Engineer: The target is isopentenyl-diphosphate delta-isomerase: MIEHVILVDAHDRELGLMEKMEAHQKGLLHRAFSVFVLNDKKELLLQRRAFDKYHSGGLWTNTCCSHPRKDEDVEAAAHRRLKEEMGFDCELEKVLDFVYRADFSDGLTEHEFDHVFVGYYNGSPQINTQEVAEYKWMPLDEVKRDLQENPDNYTEWFKIIFDRFYSHVKN

The starting minibinder is: NEEEMILAIFELMFILVEEYGGGDEELLEEIEQYQEYILEKLESGKYSFEELYEFAMNILEYIIEEIQQ

Predicted starting complex, target first:
């Protein structure tokens, strides 16, 4: 029941395991991944987090993001969570990694060594409604504008990660 | 004993940061957070000493690299 994250140093070397909530309360650097799935119309698949999620419920974010388990390869974790949350899988390519920190008003902190993956899928997701409230496909340029105009609709980490992703995949 | 071994590792970390790391307050606070966590889990009896000792040693290695910058 208690989920752990992998604490890392700035070079993504494993230090040890810590309970997920405590790592976020202490703001300690841990391994994570972000998945961005596009279709052939260059639309990004967004998910809306389930409203009863402990953290940032009801907000929009990238296709899937989470943490690898103990001894789990980060790409394998990306495939696992994509399947669990969005009901599909696809080929994933790691395109970048970076460290970011986001502090929240409730005292929690995301401090992550984030591995960013891109995937392509033209089907219809089958969302897990216990974790994902809804999904939508949205053109990348519209996502960029909507983040500027309606930032409160999105998770704090999406605002940070999307800028890096958009710069990487722009035409 | 097991607790004393872990405490010795952390004492070394504090000494290294104070003597060779300029007393970096953020790093000292980070070390305290790791120490608190590891000792709590050792006391719980739900985690192996070997796992917690390895965790402490990985942190020491990280600290040594940080103060050499």
């Amino acid at each position: 029941m208690i989920e752990h994250v992998i604490l890392v140093d700035a070079h993504d070397r494993e230090l040890g395991l810590m309970e997920k909530m405590e790592a976020h309360q202490k703001g300690l650097l841990h391994r994570a991944f972000s998945v961005f799935v596009l279709n052939d119309k260059k639309e990004l698949l967004l998910q809306r987090r389930a409203f009863d999620k402990y953290h940032s419920g009801g907000l929009w974010t990238n296709t899937c993001c989470s943490h690898p388990r103990k001894d789990e390869d980060v790409e394998a974790a990306a495939h696992r969570r994509l399947k669990e949350e969005m009901g599909f899988d696809c080929e994933l390519e790691k395109v970048l990694d970076f460290v970011y920190r986001a502090d929240f008003s409730d005292g929690l902190t995301e401090h992550e060594f984030d591995h960013v993956f891109v995937g392509y899928y033209n089907g219809s997701p089958q969302i897990n409604t216990q974790e994902v409230a809804e999904y939508k496909w949205m053109p990348l340029d519209e996502v960029k504008r909507d983040l500027q105009e309606n930032p409160d609709n999105y998770t704090e980490w999406f605002k940070i990660i999307f800028d890096r992703f958009y710069s990487h995949v722009k035409n | 004993n097991e607790e004393e071994m872990i405490l010795a590792i952390f004492e070394l970390m504090f000494i290294l940061v104070e003597e060779y790391g300029g007393g970096d307050e953020e790093l000292l606070e980070e070390i305290e957070q790791y120490q608190e966590y590891i000792l709590e889990k050792l006391e719980s009896g739900k985690y192996s000493f070997e796992e917690l000792y390895e965790f402490a040693m990985n942190i020491l290695e990280y600290i040594i690299e940080e103060i050499q910058q």

All structures and binding outcomes here are predictions, with no measurements behind them.

If I59V were the only change to the starting binder, would predicted binding remain the same?

Analyst: Yes, about the same. I59, on the binder's third helix, only grazes target L15, and valine does likewise. Binder Q33 loses its contact with target K26, at no apparent cost. Trimming a methyl group so marginal to the interface seems to matter little, and the starting design remains the incumbent.

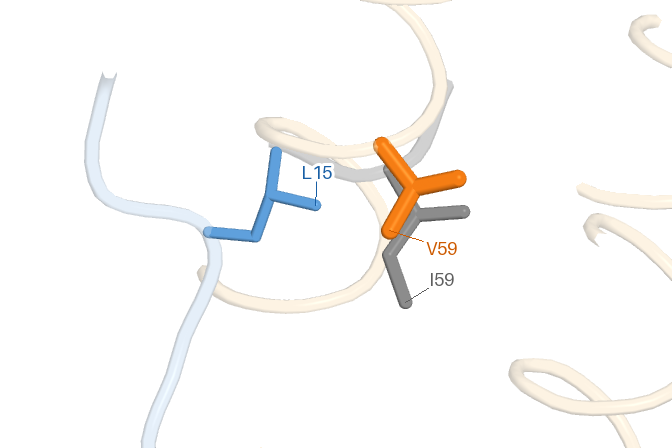
Binder mutation I59V beside target L15, with the old side chain in gray, the new one in orange and target residues in blue. Only one of the repeated predictions is pictured each time, with dashes for its possible hydrogen bonds; the discussion ignores those that don't recur across predictions.

Engineer: Is the N58M design expected to bind less or more avidly than the incumbent?

Analyst: Far less avidly. N58, also on the third helix, rests against target L15 and hydrogen-bonds to its backbone. With methionine, the binder has no reliably predicted placement, so there are no new contacts to interpret. Methionine lacks asparagine's amide, and that backbone bond may be what fixes the helix in position. N58 stays.

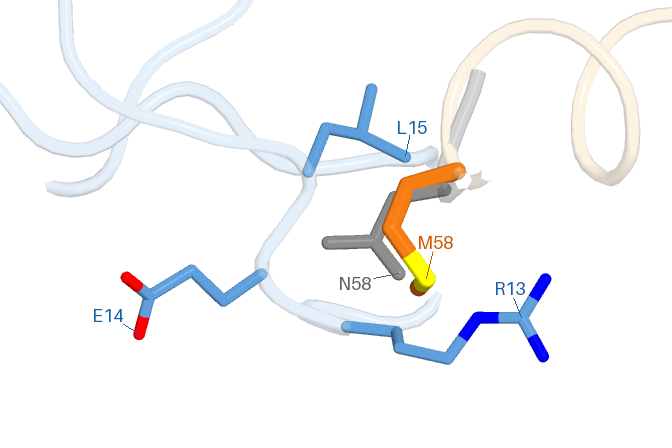
Binder mutation N58M with target R13, E14 and L15.

Engineer: Assume Q33M is introduced. Is binding predicted to drop?

Analyst: No, it's predicted to rise. Q33, on the binder's second helix, lies against target K26. Methionine keeps that contact and also reaches target L28, and a flexible nonpolar chain plausibly suits both the leucine and the hydrocarbon stem of the lysine. Elsewhere, binder E51 gains a salt bridge to target K70, while binder Y34 and E36 lose their contacts with target L7 and K26, respectively. This design becomes the incumbent.

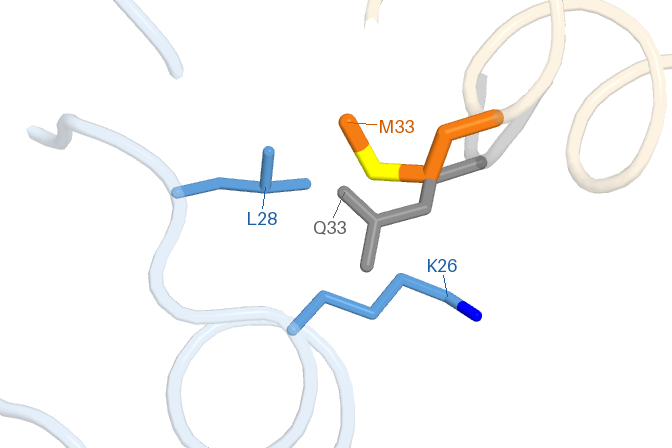
Binder mutation Q33M with target K26 and L28.

Engineer: With Y62M as the only difference from that incumbent, would computed binding hold steady?

Analyst: No, it would decrease. Y62, on the third helix, sits against target D9 and L15, and methionine touches the same residues. The salt bridge from binder E51 to target K70 disappears, but the local contacts offer no clear explanation. We keep the tyrosine.

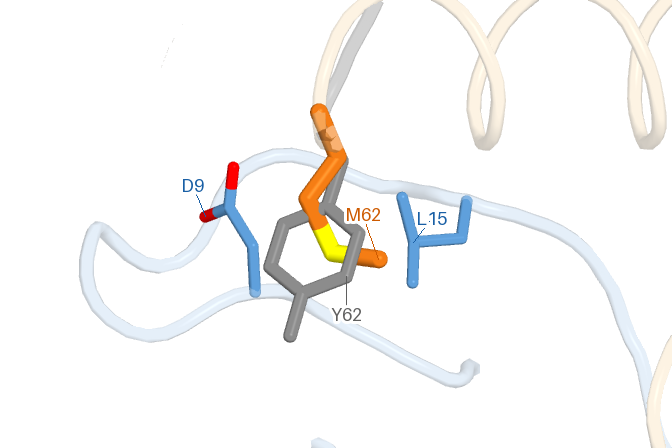
Binder mutation Y62M with target D9 and L15.

Engineer: Does the E65D design bind less or more avidly in the predictions?

Analyst: More avidly. Near the end of the third helix, binder E65 forms a salt bridge with R13 in a target loop, and aspartate forms it too. The shorter side chain may hold the same charge in place with less flexibility to give up, though the contacts alone don't account for the gain. D65 joins M33 in the incumbent.

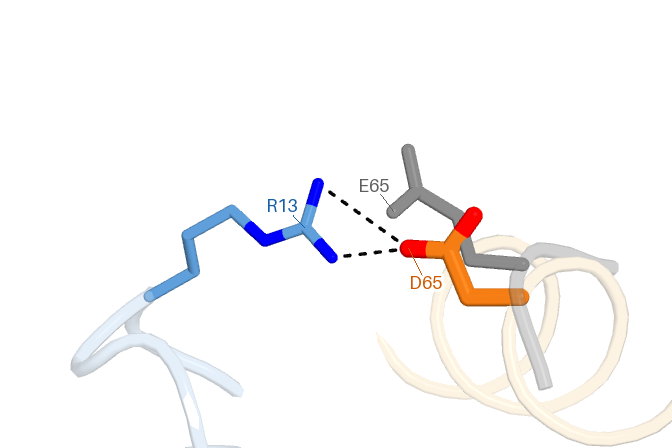
Binder mutation E65D with target R13.

Engineer: Suppose we introduce M33Y. Is binding expected to fall?

Analyst: Yes, it's expected to fall. Tyrosine keeps methionine's contacts with target K26 and L28, adds target M18 and E22, and hydrogen-bonds to that glutamate. Touching more residues does not guarantee a better fit. The rigid ring may be awkward here, where it reaches residues that binder Y37 already covers. M33 stays.

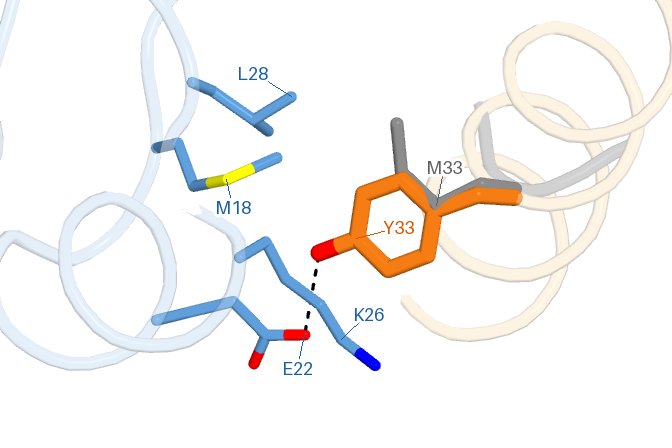
Binder mutation M33Y with target M18, E22, K26 and L28.

Engineer: If Q35K and Y47Q were made together, would predicted binding be unchanged?

Analyst: Yes, roughly. Position 35, on the second helix, has no persistent target contact with either side chain. Y47, in the binder loop that follows, hydrogen-bonds to target H4 and E19, whereas glutamine only brushes target L17. Binder Y37 also loses a hydrogen bond to target E19. In exchange, binder Y34 settles against target L7 and L28, and binder E36 pairs with target K26. These shifts may cancel out, and neither mutation is carried forward from this design.

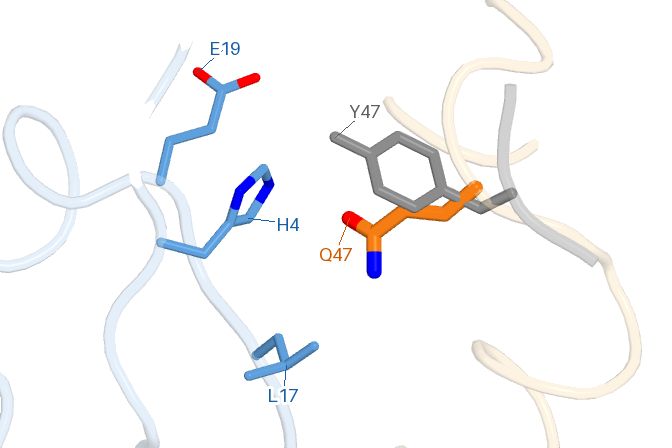
Binder mutation Y47Q with target H4, L17 and E19.

Engineer: Would M33V give less or more avid binding than the incumbent, as modelled?

Analyst: Less avid. Valine still touches target K26 and L28, and binder Y34 gains contacts with target L7 and L28, so lost partners aren't the explanation. Valine is short, branched near the backbone and less at home in a helix. Taken with glutamine and tyrosine, it suggests that this position prefers a long, pliable, nonpolar side chain. Methionine remains.

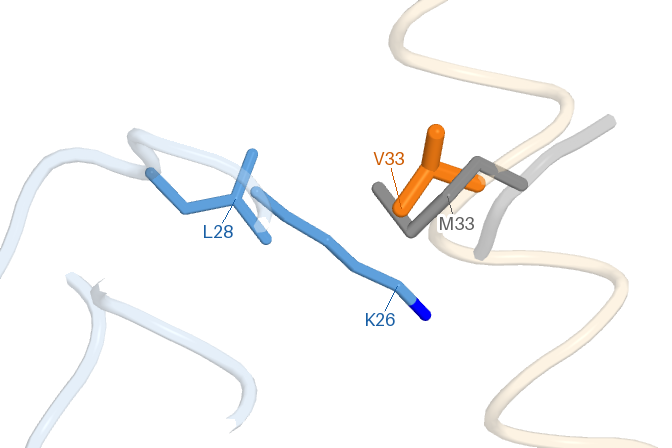
Binder mutation M33V with target K26 and L28.

Engineer: Assume K41S and Y47Q are introduced together. Does predicted binding drop?

Analyst: No, it rises. On the second helix, binder K41 gives up a salt bridge to target E19, and serine makes no lasting contact. Q47 trades tyrosine's hydrogen bonds with target H4 and E19 for one to the backbone of target L17. Binder Y37 shifts its hydrogen bond to the backbone of target E19, and binder Y34 lies against target L7 and L28.

The smaller side chains may let the binder settle against the target strand's backbone. Y47Q gave no net gain alongside Q35K, but neither of the present mutations appears alone, so the credit belongs to the pair. Both enter the incumbent.

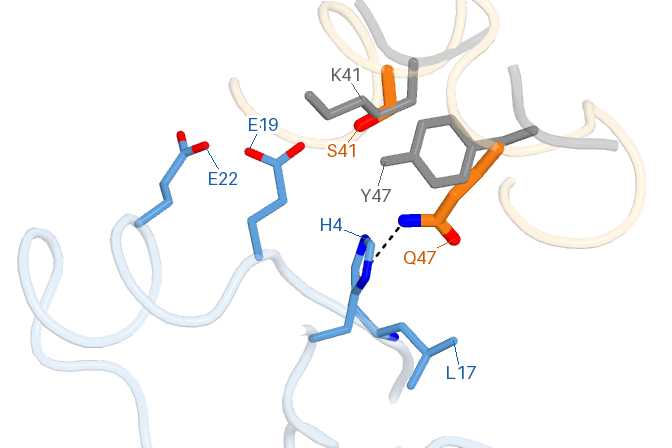
Binder mutations Y47Q and K41S with target H4, L17, E19 and E22.

Engineer: If Y37I were the only difference from this incumbent, would modelled binding remain the same?

Analyst: No, it would decrease sharply. Y37, on the second helix, lies against target M18 and E22 and hydrogen-bonds to the backbone of target E19. Isoleucine retains only M18. Binder M33 also loses target K26, and binder Y34 loses target L7 and L28. The tyrosine's reach and hydroxyl probably help seat this whole stretch of helix, so we keep it.

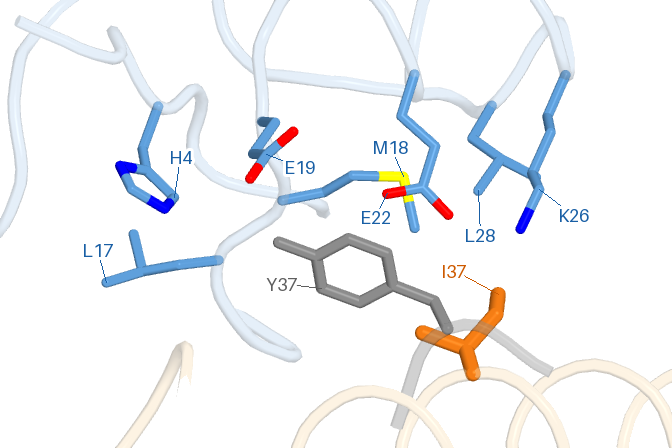
Binder mutation Y37I with nearby target residues, including M18, E19, E22, K26 and L28.

Engineer: Is the E43A design predicted to bind less or more avidly?

Analyst: About equally avidly. Binder position 43, late in the second helix, has no sustained contact with the target as glutamate or alanine. Alanine suits a helix, and removing the charge breaks no interface pairing, which fits the level result. The incumbent stands.

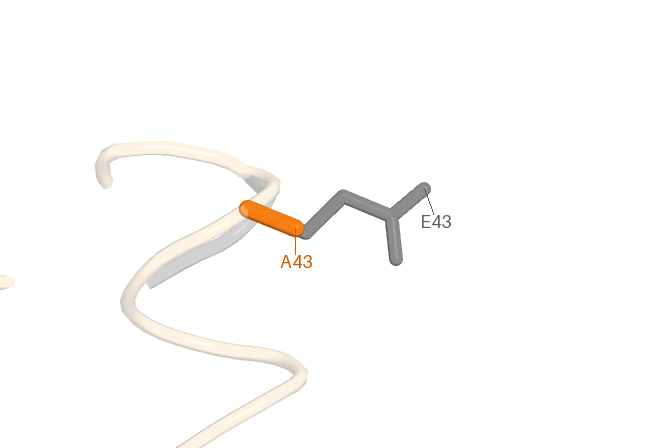
Binder mutation E43A, with no target residue close enough to be drawn.

Engineer: Suppose Y62M goes into the present incumbent. Is binding predicted to drop?

Analyst: No, it's predicted to stay about level. Methionine again keeps tyrosine's contacts with target D9 and L15. Binder Y37 now leans on target E19, swapping its backbone bond for another hydrogen bond to that residue. Y62M was unfavorable before E65D, K41S and Y47Q arrived, so its cost seems to depend on the rest of the binder. With nothing gained, Y62 stays.

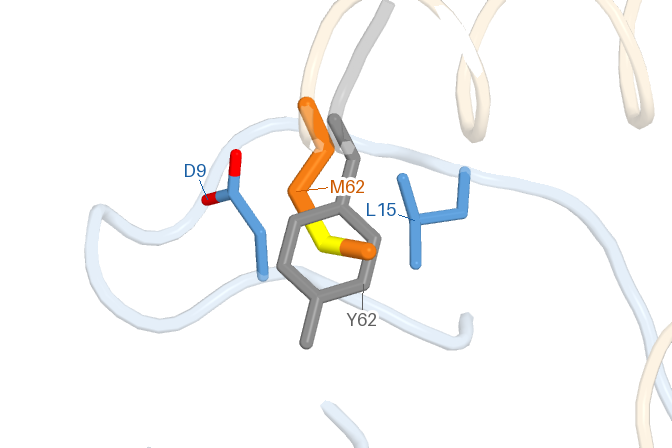
Binder mutation Y62M with target D9 and L15.

Engineer: With Y37Q as the sole change, would predicted binding hold?

Analyst: No, it would fall steeply. Glutamine touches target M18 but loses both the contact with target E22 and the bond to the E19 backbone. Binder M33 slips off target K26, and binder Y62 off target L15. A new salt bridge between binder E40 and target K26 does not make up for this. A side chain able to hydrogen-bond is apparently not enough without the ring's size and shape. Y37 is retained.

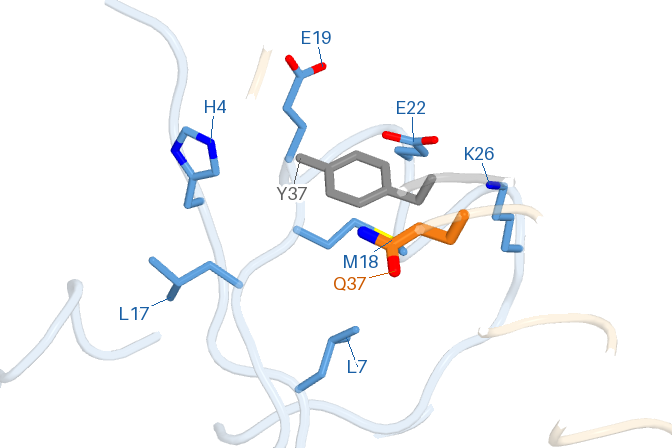
Binder mutation Y37Q with nearby target residues, including M18, E19, E22 and K26.

Engineer: Is the F55L design expected to bind less or more avidly than the incumbent?

Analyst: Much less avidly. F55, on the third helix, covers target L7, L15 and G16. Leucine reaches the two leucines but not the glycine. Because glycine has no side chain, it leaves a surface where a flat ring can lie close to the strand, and leucine probably cannot fill that space. Binder Y62 also loses target L15, while binder K46 gains a salt bridge to target E22. We keep F55.

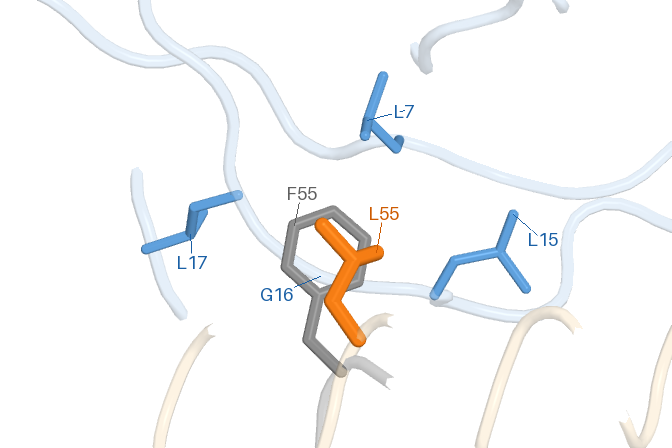
Binder mutation F55L with target L7, L15, G16 and L17.

Engineer: Assume K46E and E51P are both introduced. Does computed binding go down?

Analyst: Yes, it goes down. K46, in the binder loop, forms a salt bridge with target E19, whereas glutamate only skims target I2. E51, early in the third helix, pairs with target K70, whereas proline has no stable contact. Losing these bridges and putting a negative charge near an acidic patch could both hurt, but the effects can't be separated. Neither mutation is kept.

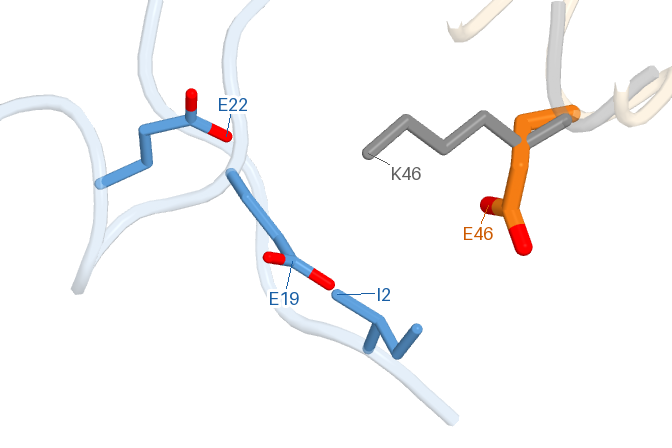
Binder mutation K46E with target I2, E19 and E22.

Engineer: If Y37V were the only difference, would predicted binding stay the same?

Analyst: No, it would decrease. Valine touches target M18 and K26 but misses target E22 and the E19 backbone. Binder Y34 loses target L7 and L28, and binder Q47 loses its bond to target L17, although binder E40 pairs with target K26. The penalty is smaller than with isoleucine or glutamine, for no obvious reason, but all of them lose the same tyrosine contacts. The incumbent is unchanged.

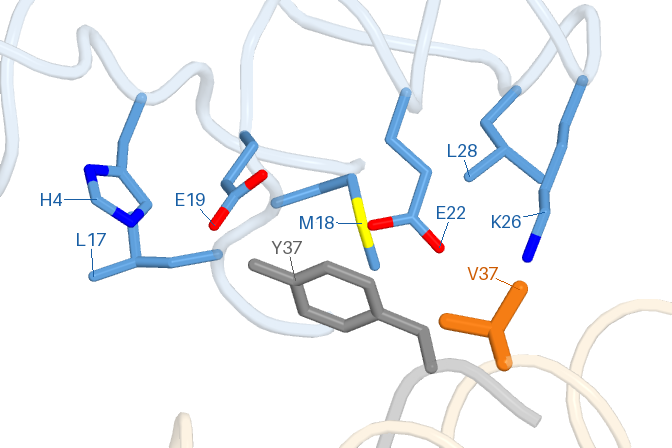
Binder mutation Y37V with nearby target residues, including L17, M18, E19, E22 and K26.

Engineer: With E51F and E54L together, is modelled binding less or more avid?

Analyst: Far less avid. Binder F51 rests on target L17, replacing glutamate's salt bridge to target K70. Also on the third helix, binder E54 only grazes target L15, and leucine makes no consistent contact. Binder Y62 loses target L15, and binder Y37 trades its backbone bond for other contacts with target E19. Added hydrophobic surface seems a poor substitute for these charges, though neither mutation can be blamed alone. Both are dropped.

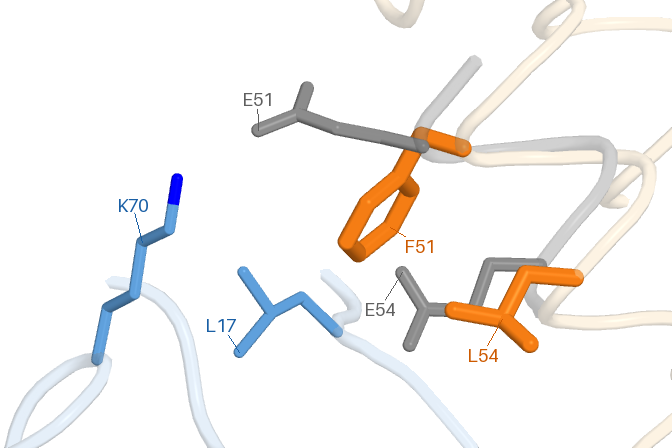
Binder mutations E51F and E54L with target L17 and K70.

Engineer: Which design comes out best overall?

Analyst: The one carrying Q33M, K41S, Y47Q and E65D. It has a confidently modelled interface and is predicted to bind far better than the start: NEEEMILAIFELMFILVEEYGGGDEELLEEIEMYQEYILESLESGKQSFEELYEFAMNILEYIIDEIQQ

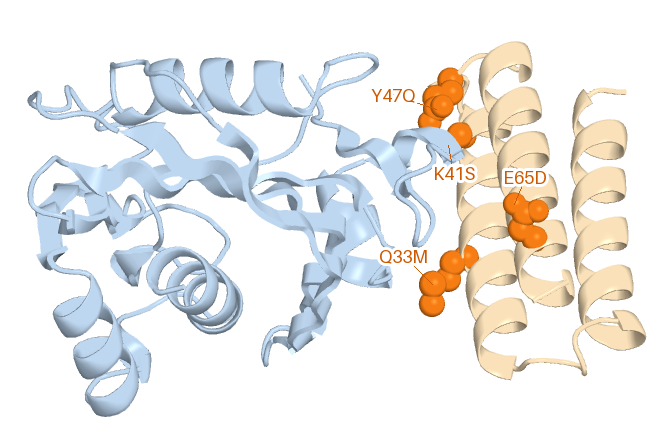
The whole final complex, with the target in pale blue, the binder in pale orange and the side chains that differ from the start as orange spheres.

Engineer: What does this target want from a binder?

Analyst: The predictions favor close cover of the target's L15 to E19 stretch, with hydrogen bonds to its backbone. Binder Y37, F55 and N58 seem to carry the interface: a tyrosine spanning target M18, E19 and E22, a flat ring over target L7, L15 and G16, and a small amide at target L15. Flexible, nonpolar M33 suits target K26 and L28, and Q47, introduced with S41, adds a backbone bond to target L17. Binder Y34 and Y62 supply further packing.

Around that core, the predictions favor complementary charges: binder D65 for target R13 and, less certainly, binder K46 for target E19 and binder E51 for target K70. They argue against replacing Y37 or F55 with smaller side chains, putting methionine at 58, using a bulky ring or short branched residue at 33, and trading the charges at 51 and 54 together for hydrophobic bulk.